The target is a bacterial plasmid stabilization system protein: MDIEFSRSAAKFLQSADRPTCERIKAGILGLMQQPPIGDIKVLQGWKPASCRLRIEKYRVVYSYLQRENGETYLYIRDIGARDGIYK

The starting binder is an antibody Fv: VH: EVQLVQSGAEVKKPGESLKISCKGSGYDLFFFSIGWVRQMPGKGLEWMGVISVYNSKTRYSPSFQGQVTISADKSISTAYLQWSSLKASDTAMYYCARGLVIVRDGDGQTEFNVWGKGTTVTVSS VL: QSVLTQPPSASGTPGQRVTISCSGSSSNIGSNNVYWYQQLPGTAPKLFIYRNNNRPSGVPDRFSGSKSGTSASLAISGLRSEDEADYYCAANDPSKRRAVFGTGTKVTVL

Here is the predicted structure of the unmutated complex.
Amino acid sequence: MDIEFSRSAAKFLQSADRPTCERIKAGILGLMQQPPIGDIKVLQGWKPASCRLRIEKYRVVYSYLQRENGETYLYIRDIGARDGIYK
Amino acid sequence: EVQLVQSGAEVKKPGESLKISCKGSGYDLFFFSIGWVRQMPGKGLEWMGVISVYNSKTRYSPSFQGQVTISADKSISTAYLQWSSLKASDTAMYYCARGLVIVRDGDGQTEFNVWGKGTTVTVSS
Amino acid sequence: QSVLTQPPSASGTPGQRVTISCSGSSSNIGSNNVYWYQQLPGTAPKLFIYRNNNRPSGVPDRFSGSKSGTSASLAISGLRSEDEADYYCAANDPSKRRAVFGTGTKVTVL
């Protein structure tokens, strides 16, 4: 299964320290399992259908999207720290 | 500090093989792309190609397609540039640079925000 | 065989404004973001402008980028001796499934 990142998610990975990147990497690889592994919550009302993976204080917002040829890929829409919102 | 560490300078003869490396220091390249850029002595920058480290998906400039091999080892966060048979015209500086994984829109193969110091390759008889 | 054309050189005295053009086509600059790199003598290139007109952290605000149609421009205001370097534009060309660098411009401070 292929993975694509939004620009914001990619920039988060560029700025994060190595231990954080390794935890996020492990969590994302869990989403590629069948069935997906992790602390997953479906996000109500999102189109296309989206989920949130929680990794300690970090959240990964993602969707499974289709290419025109029918191939499914994992799209990472955003990565962020929950606690950073109030600053 | 985030760095790309390139292998040392090489002095080779025509016909010899060579594989040079580019390793991420201080971060994991797994979800990033690595581009290779040639600069011949006194000349400008040439985009050679790019690889997504996690799945080894590559793109080559037409000028370099079939002339070099770009590869990666995701387990050690390293990308490679390789020749099976060097020519004198391969004498150049070779840079690696980190790009975004976003391959479709081209930002992952044009926005290089971290660069290695380069590997000098000299090919002479 | 670069598809992005830059003047080979540009010059100015300290304090002047210098502009560098980058001319492409509809398949590259016309439809895609433009990036600019500074290369000081004997060093690796460094990203100076991304996505047409943004500066990375640490790049002085006297550097600015712009894009119009199939052309882009880098401007250096308040030229300083440390700005003497080679400057390259770059853009993706999806129709050819590759990226390209410009031909490069040597900036000389007089």

The site spans a target strand carrying Ile3, Glu4 and Phe5, and helices carrying Arg7, Ala10, Lys11, Leu13, Gln14, Lys25, Ile28 and Leu29. At the start, heavy Phe30, Phe31 and Phe32 in CDR-H1 cover much of its hydrophobic surface, heavy Tyr54 in CDR-H2 meets Ile3, and CDR-H3 reaches Phe5, Arg7 and Gln14.

Binder residues are marked heavy or light and numbered sequentially along each chain; unmarked residues belong to the target. Each candidate is made from the best design so far, called the parent, and compared with it. All structures and outcomes here are computed, not measured in a laboratory.

In the light R51F variant, the predicted interaction with the target is weakened. Light Arg51 in CDR-L2 lies against Arg7, putting like charges together. Phenylalanine keeps the contact and removes the repulsion, so the contacts do not explain the loss. An aromatic ring may simply suit these charged surroundings poorly.

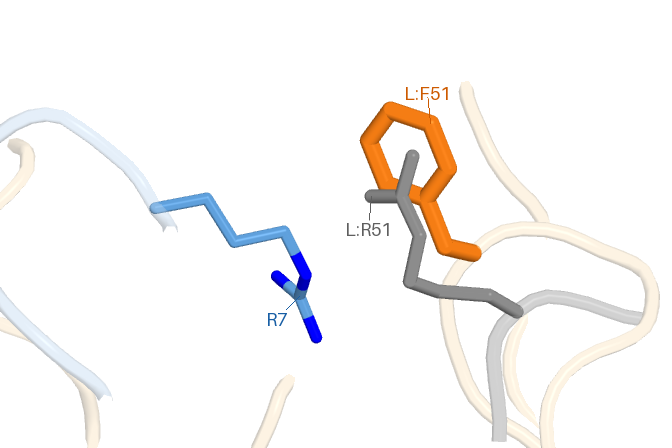
Light R51F beside Arg7, with the old side chain in gray, the new one in orange and the target in blue. Throughout, dashed lines are the polar contacts of just the one model drawn; only those that persist from model to model count as bonds in the text.

Engineered into the parent, the heavy V101P mutation tightens predicted binding. Valine at this CDR-H3 position rests on Phe5, whereas proline touches both Phe5 and Ala10. Packing also appears between heavy Leu100 and Lys11, heavy Tyr27 and Arg18, and heavy Asp28 and Lys25. Proline restricts the backbone and may hold the loop in a shape that fits the site. This candidate becomes the parent.

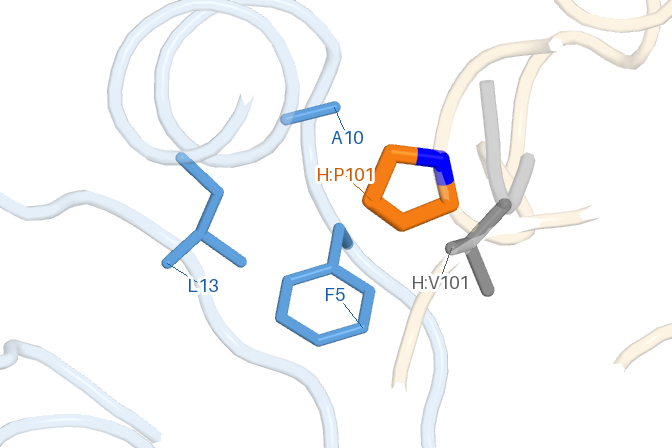
Heavy V101P with target Phe5, Ala10 and Leu13.

The binder bearing heavy N113D is expected to stick to the target better than the parent. Near the end of CDR-H3, asparagine already touches Gln14. Aspartate keeps that contact and adds a hydrogen bond, plausibly because its carboxylate is a good acceptor for the glutamine amide. Heavy Ile102 also comes to rest on Glu4. The mutation is carried forward with heavy V101P.

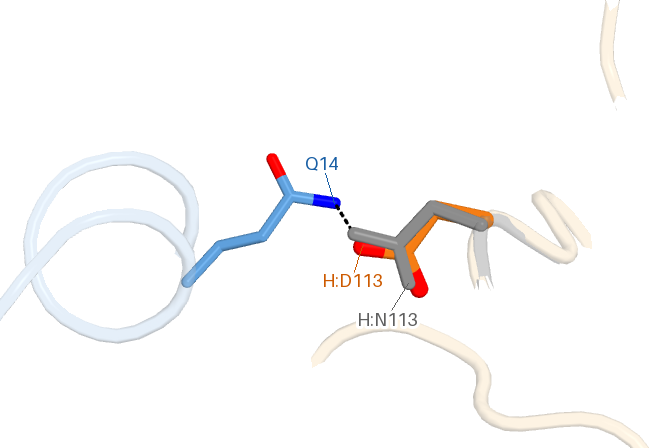
Heavy N113D with target Gln14.

In the heavy G108R variant, the modelled interaction is weakened. The CDR-H3 glycine only grazes Arg7, and arginine finds no lasting partner. Heavy Val103 shifts from Arg7 to Phe5, while heavy Leu100 leaves Ala10 and heavy Ile102 leaves Glu4. The loop may need glycine's flexibility, or may tolerate a positive charge near Arg7 poorly.

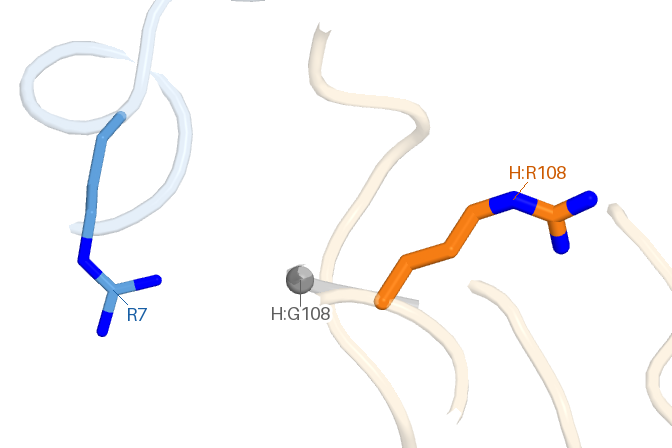
Heavy G108R with target Arg7.

Introduced into the parent, heavy F30W greatly loosens predicted binding. The phenylalanine lies on Lys25 and Leu29, and tryptophan extends to Ile3 as well. Its neighbour, heavy Phe31, loses Ile3 and picks up Cys21 and Ile24, while CDR-H3 gains packing on Leu13 but loses some on Ala10 and Glu4. The larger ring seems to win its extra contact by displacing a well-placed neighbour.

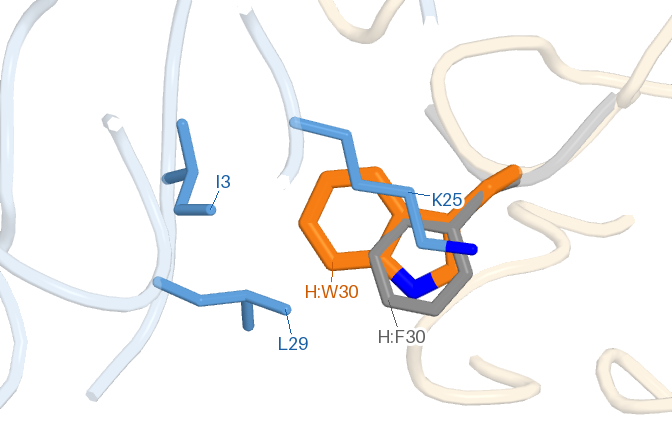
Heavy F30W with target Ile3, Lys25 and Leu29.

The binder bearing heavy Q109D is predicted to hold the target less well than the parent. Neither side chain at this CDR-H3 position makes a stable contact with the target. Yet heavy Leu100 loses Ala10 and Gln14, and heavy Ile102 loses Glu4, which suggests an indirect effect on how the loop sits.

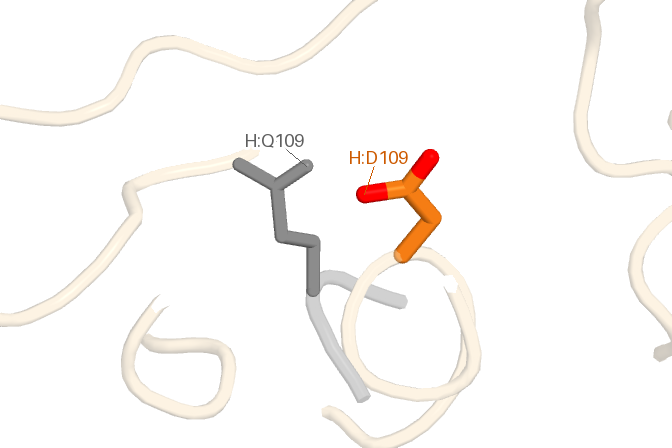
Heavy Q109D, with no target residue near enough to be drawn.

In the heavy V103W variant, the computed interaction is much weaker. Valine sits against Arg7, whereas tryptophan gives up that contact and only brushes Glu4. Heavy Arg104 also loses its backbone hydrogen bond with Phe5, although heavy Arg98 gains one to the backbone of Gln14. The bulky ring probably disturbs the pairing of CDR-H3 with the target strand.

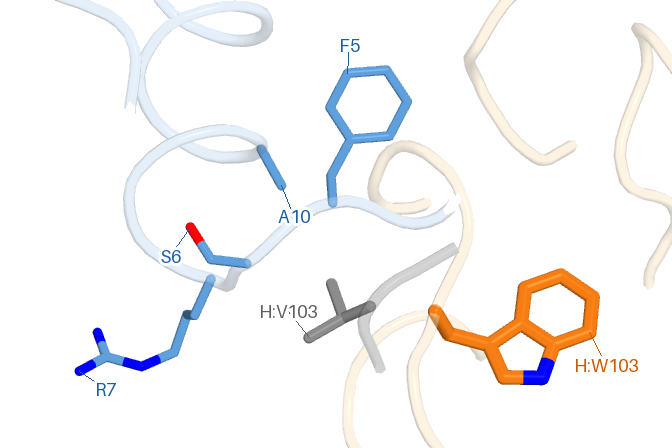
Heavy V103W with target Phe5, Ser6, Arg7 and Ala10.

Built into the parent, heavy F32G sharply loosens predicted binding. The phenylalanine covers Leu13 and Gln14, and glycine has no side chain to take its place. Heavy Arg98 moves onto Gln14, but heavy Tyr27 loses both its packing on Arg18 and its hydrogen bond to the Ala16 backbone. Lost hydrophobic contact and a more flexible CDR-H1 may both contribute.

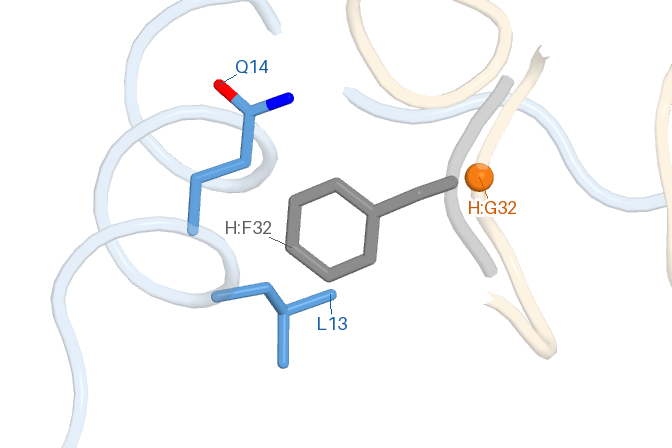
Heavy F32G with target Leu13 and Gln14.

The binder bearing heavy Y54L is expected to stick far less well than the parent. Tyrosine lies against Ile3 and hydrogen bonds to its backbone; leucine touches Ile3 and Phe5 but cannot make that bond. Heavy Asn55 now bonds to the Ile3 backbone instead, yet heavy Phe31 slips off Ile3, heavy Leu100 leaves Ala10, and heavy Glu111 loses its salt bridge with Arg7. The tyrosine may help position the wider interface.

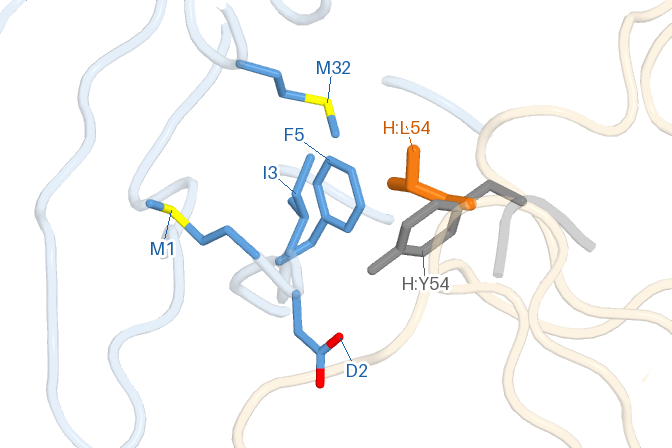
Heavy Y54L with target Met1, Asp2, Ile3, Phe5 and Met32.

In the light R51E variant, the predicted interaction is preserved. Glutamate still lies against Arg7 and turns the repulsion into a salt bridge. Elsewhere, heavy Glu111 gains a hydrogen bond to Gln14 and heavy Ile102 loses Glu4. Since either charge serves and phenylalanine fares worse, polarity may matter more here than the sign of the charge. The parent is unchanged.

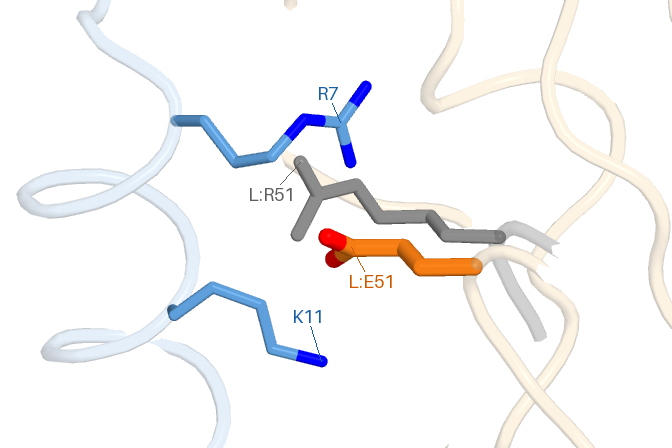
Light R51E with target Arg7 and Lys11.

Engineered into the parent, light A99F tightens modelled binding. Neither alanine nor phenylalanine at this CDR-L3 position has a lasting contact with the target, and heavy Asp107 loses its salt bridge with Arg7. The contacts therefore do not explain the gain, though the ring might support the binding loops from within the antibody. The mutation joins heavy V101P+N113D in the parent.

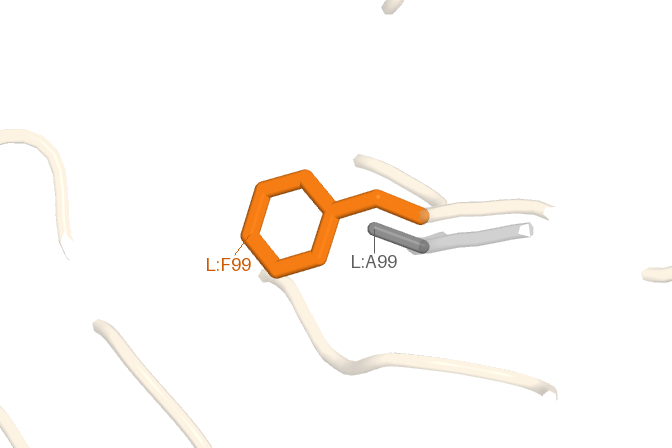
Light A99F, with no target residue near enough to be drawn.

The binder bearing heavy P101V is predicted to stick much less well than the parent. Restoring the original valine keeps the contact with Phe5 but drops Ala10, and heavy Leu100 comes off Lys11. New contacts, including a salt bridge from heavy Arg104 to Glu4, evidently do not compensate. This reversal shows that the preference for proline persists alongside the later mutations.

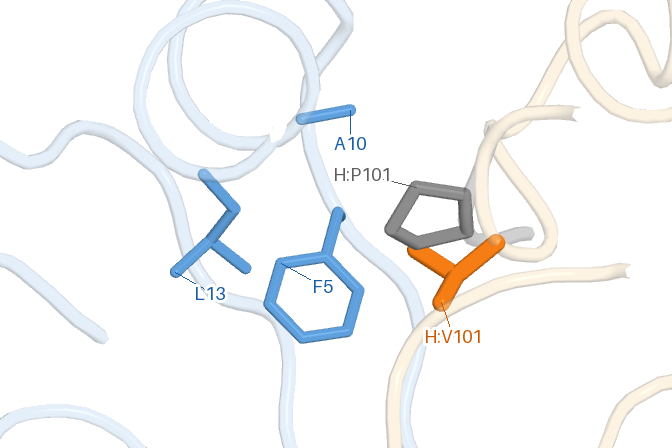
Heavy P101V with target Phe5, Ala10 and Leu13.

In the heavy G26S variant, the computed interaction is about the same. Glycine and serine both just skim Arg18 from the start of CDR-H1, so this peripheral position appears to have room for a small side chain. Heavy Lys57 moves away from the like-charged Arg67 with no evident benefit. The mutation is not kept.

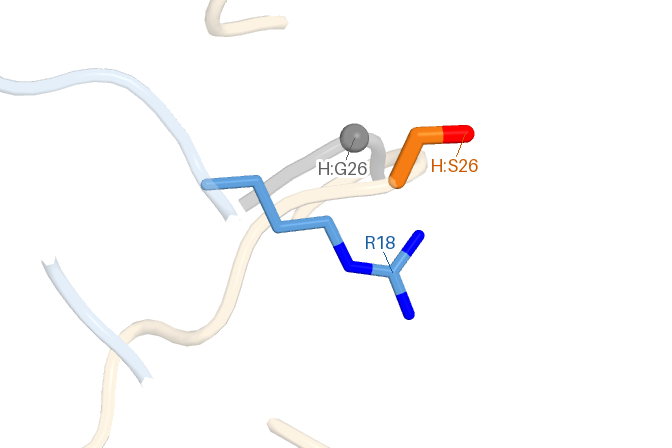
Heavy G26S with target Arg18.

Placed in the parent, heavy R104K preserves predicted binding. Arginine lies on Glu4 and Tyr75, and lysine on Leu65 and Tyr75. Both keep the backbone-to-backbone hydrogen bond with Phe5, which may matter more than exactly where a long, basic side chain settles. The parent retains arginine.

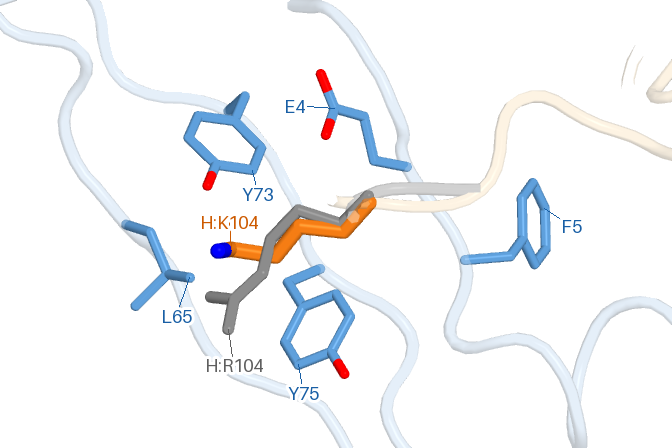
Heavy R104K with target Glu4, Phe5, Leu65, Tyr73 and Tyr75.

The binder bearing heavy F31V is expected to hold the target far less well than the parent. Phenylalanine bridges Ile3 and Phe5 on the strand to Lys25 and Ile28 on a helix, while valine reaches only Phe5 and Leu13. Heavy Leu100 also loses Ala10 and Lys11, and heavy Glu111 its salt bridge with Lys11. Hydrophobicity alone seems insufficient without the ring's size and reach.

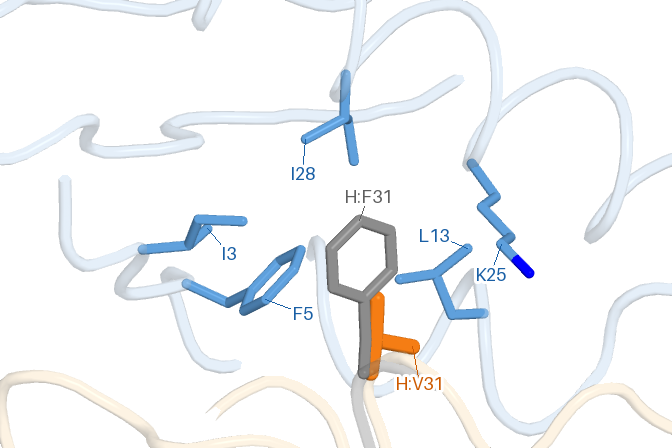
Heavy F31V with target Ile3, Phe5, Leu13, Lys25 and Ile28.

In the heavy F31S variant, the predicted interaction is greatly weakened. Of the phenylalanine's partners, serine keeps only Phe5, and the same CDR-H3 contacts disappear as with valine. A small polar residue and a small nonpolar one both fare badly, which points to the unfilled space between strand and helix as the shared problem.

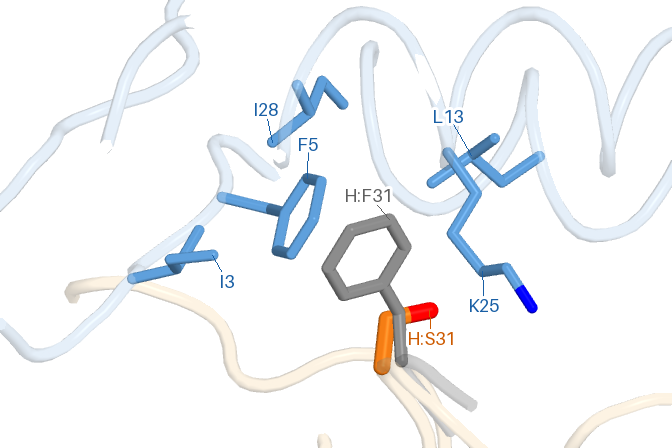
Heavy F31S with target Ile3, Phe5, Leu13, Lys25 and Ile28.

Introduced into the parent, light Y50G leaves modelled binding about the same. This framework tyrosine makes only glancing contact with Arg7 and Lys11, and glycine loses that without changing other contacts. Removing an aromatic ring apparently costs little when it is hardly engaged with the target. The mutation is not carried forward.

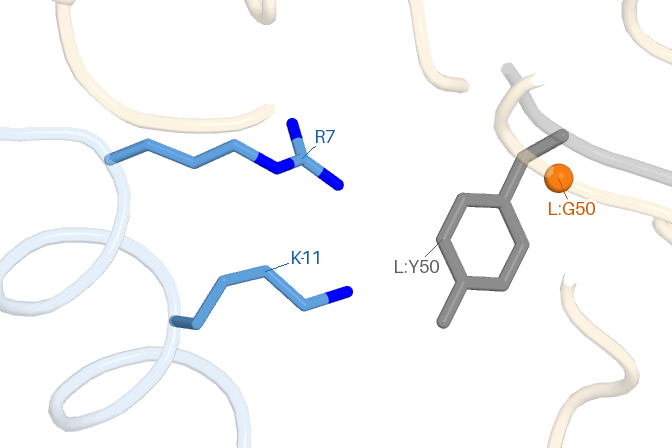
Light Y50G with target Arg7 and Lys11.

The binder bearing heavy Y54S is predicted to stick less well than the parent. Serine scarcely reaches Ile3 and loses the hydrogen bond to its backbone. Heavy Phe31 shifts from Ile3 toward Leu13 and Ile24, heavy Asn55 meets Asp2, and heavy Leu100 leaves Ala10. Taken with the leucine candidate, this suggests that the position needs both a hydroxyl and a side chain long enough to deliver it.

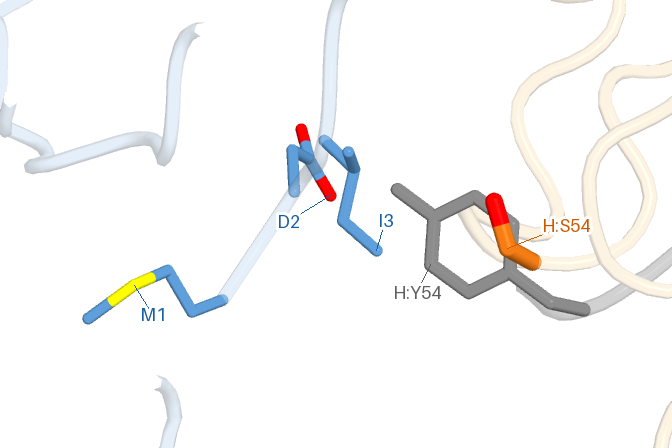
Heavy Y54S with target Met1, Asp2 and Ile3.

The best design overall combines heavy V101P+N113D with light A99F. Its interface is modelled with confidence, and it is predicted to bind far better than the starting antibody.

Its sequence is: VH: EVQLVQSGAEVKKPGESLKISCKGSGYDLFFFSIGWVRQMPGKGLEWMGVISVYNSKTRYSPSFQGQVTISADKSISTAYLQWSSLKASDTAMYYCARGLPIVRDGDGQTEFDVWGKGTTVTVSS VL: QSVLTQPPSASGTPGQRVTISCSGSSSNIGSNNVYWYQQLPGTAPKLFIYRNNNRPSGVPDRFSGSKSGTSASLAISGLRSEDEADYYCAANDPSKRRFVFGTGTKVTVL

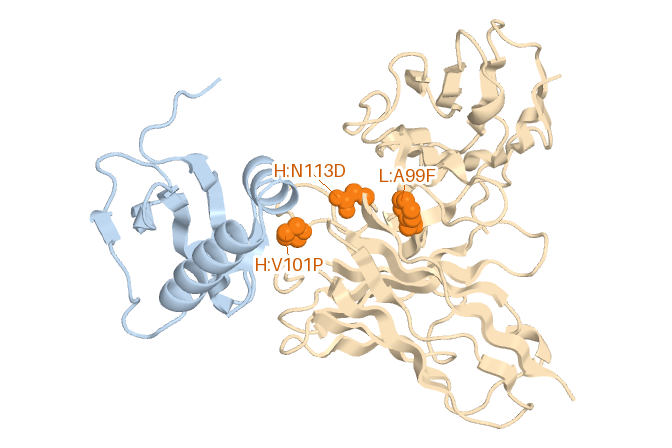
The whole final complex, with the target in pale blue, the binder in pale orange and the side chains of heavy V101P+N113D and light A99F as orange spheres.

Against this target, the predictions favor an interface carried by the heavy chain, with aromatic rings on the hydrophobic patch. Heavy Phe31 spans Ile3, Phe5, Lys25 and Ile28, heavy Phe32 covers Leu13 and Gln14, and heavy Tyr54 supplies both packing and a hydrogen bond at Ile3. Over Lys25 and Leu29, heavy position 30 prefers phenylalanine to the larger tryptophan.

In CDR-H3, they favor proline at heavy 101 against Phe5 and Ala10, a compact valine at heavy 103 against Arg7, and aspartate at heavy 113 to bond with Gln14. Heavy Ile102 and Arg104 pair their backbones with Phe5, and lysine serves equally at the latter position. Heavy Leu100 lies along the adjacent helix, while the acidic heavy Glu111 meets Arg7 and Lys11, as heavy Asp28 in CDR-H1 meets Lys25. Light position 51 accepts either charge, and phenylalanine is favored at light 99 for reasons the contacts leave open.

The predictions argue against shrinking heavy Phe31, Phe32 or Tyr54, placing tryptophan at heavy 30 or 103, and putting phenylalanine at light 51. They also disfavor arginine at heavy 108 and aspartate at heavy 109, although neither holds a contact with the target. A newly gained contact is no guarantee of better predicted binding, so each mutation has to be judged with the rest of the interface in view.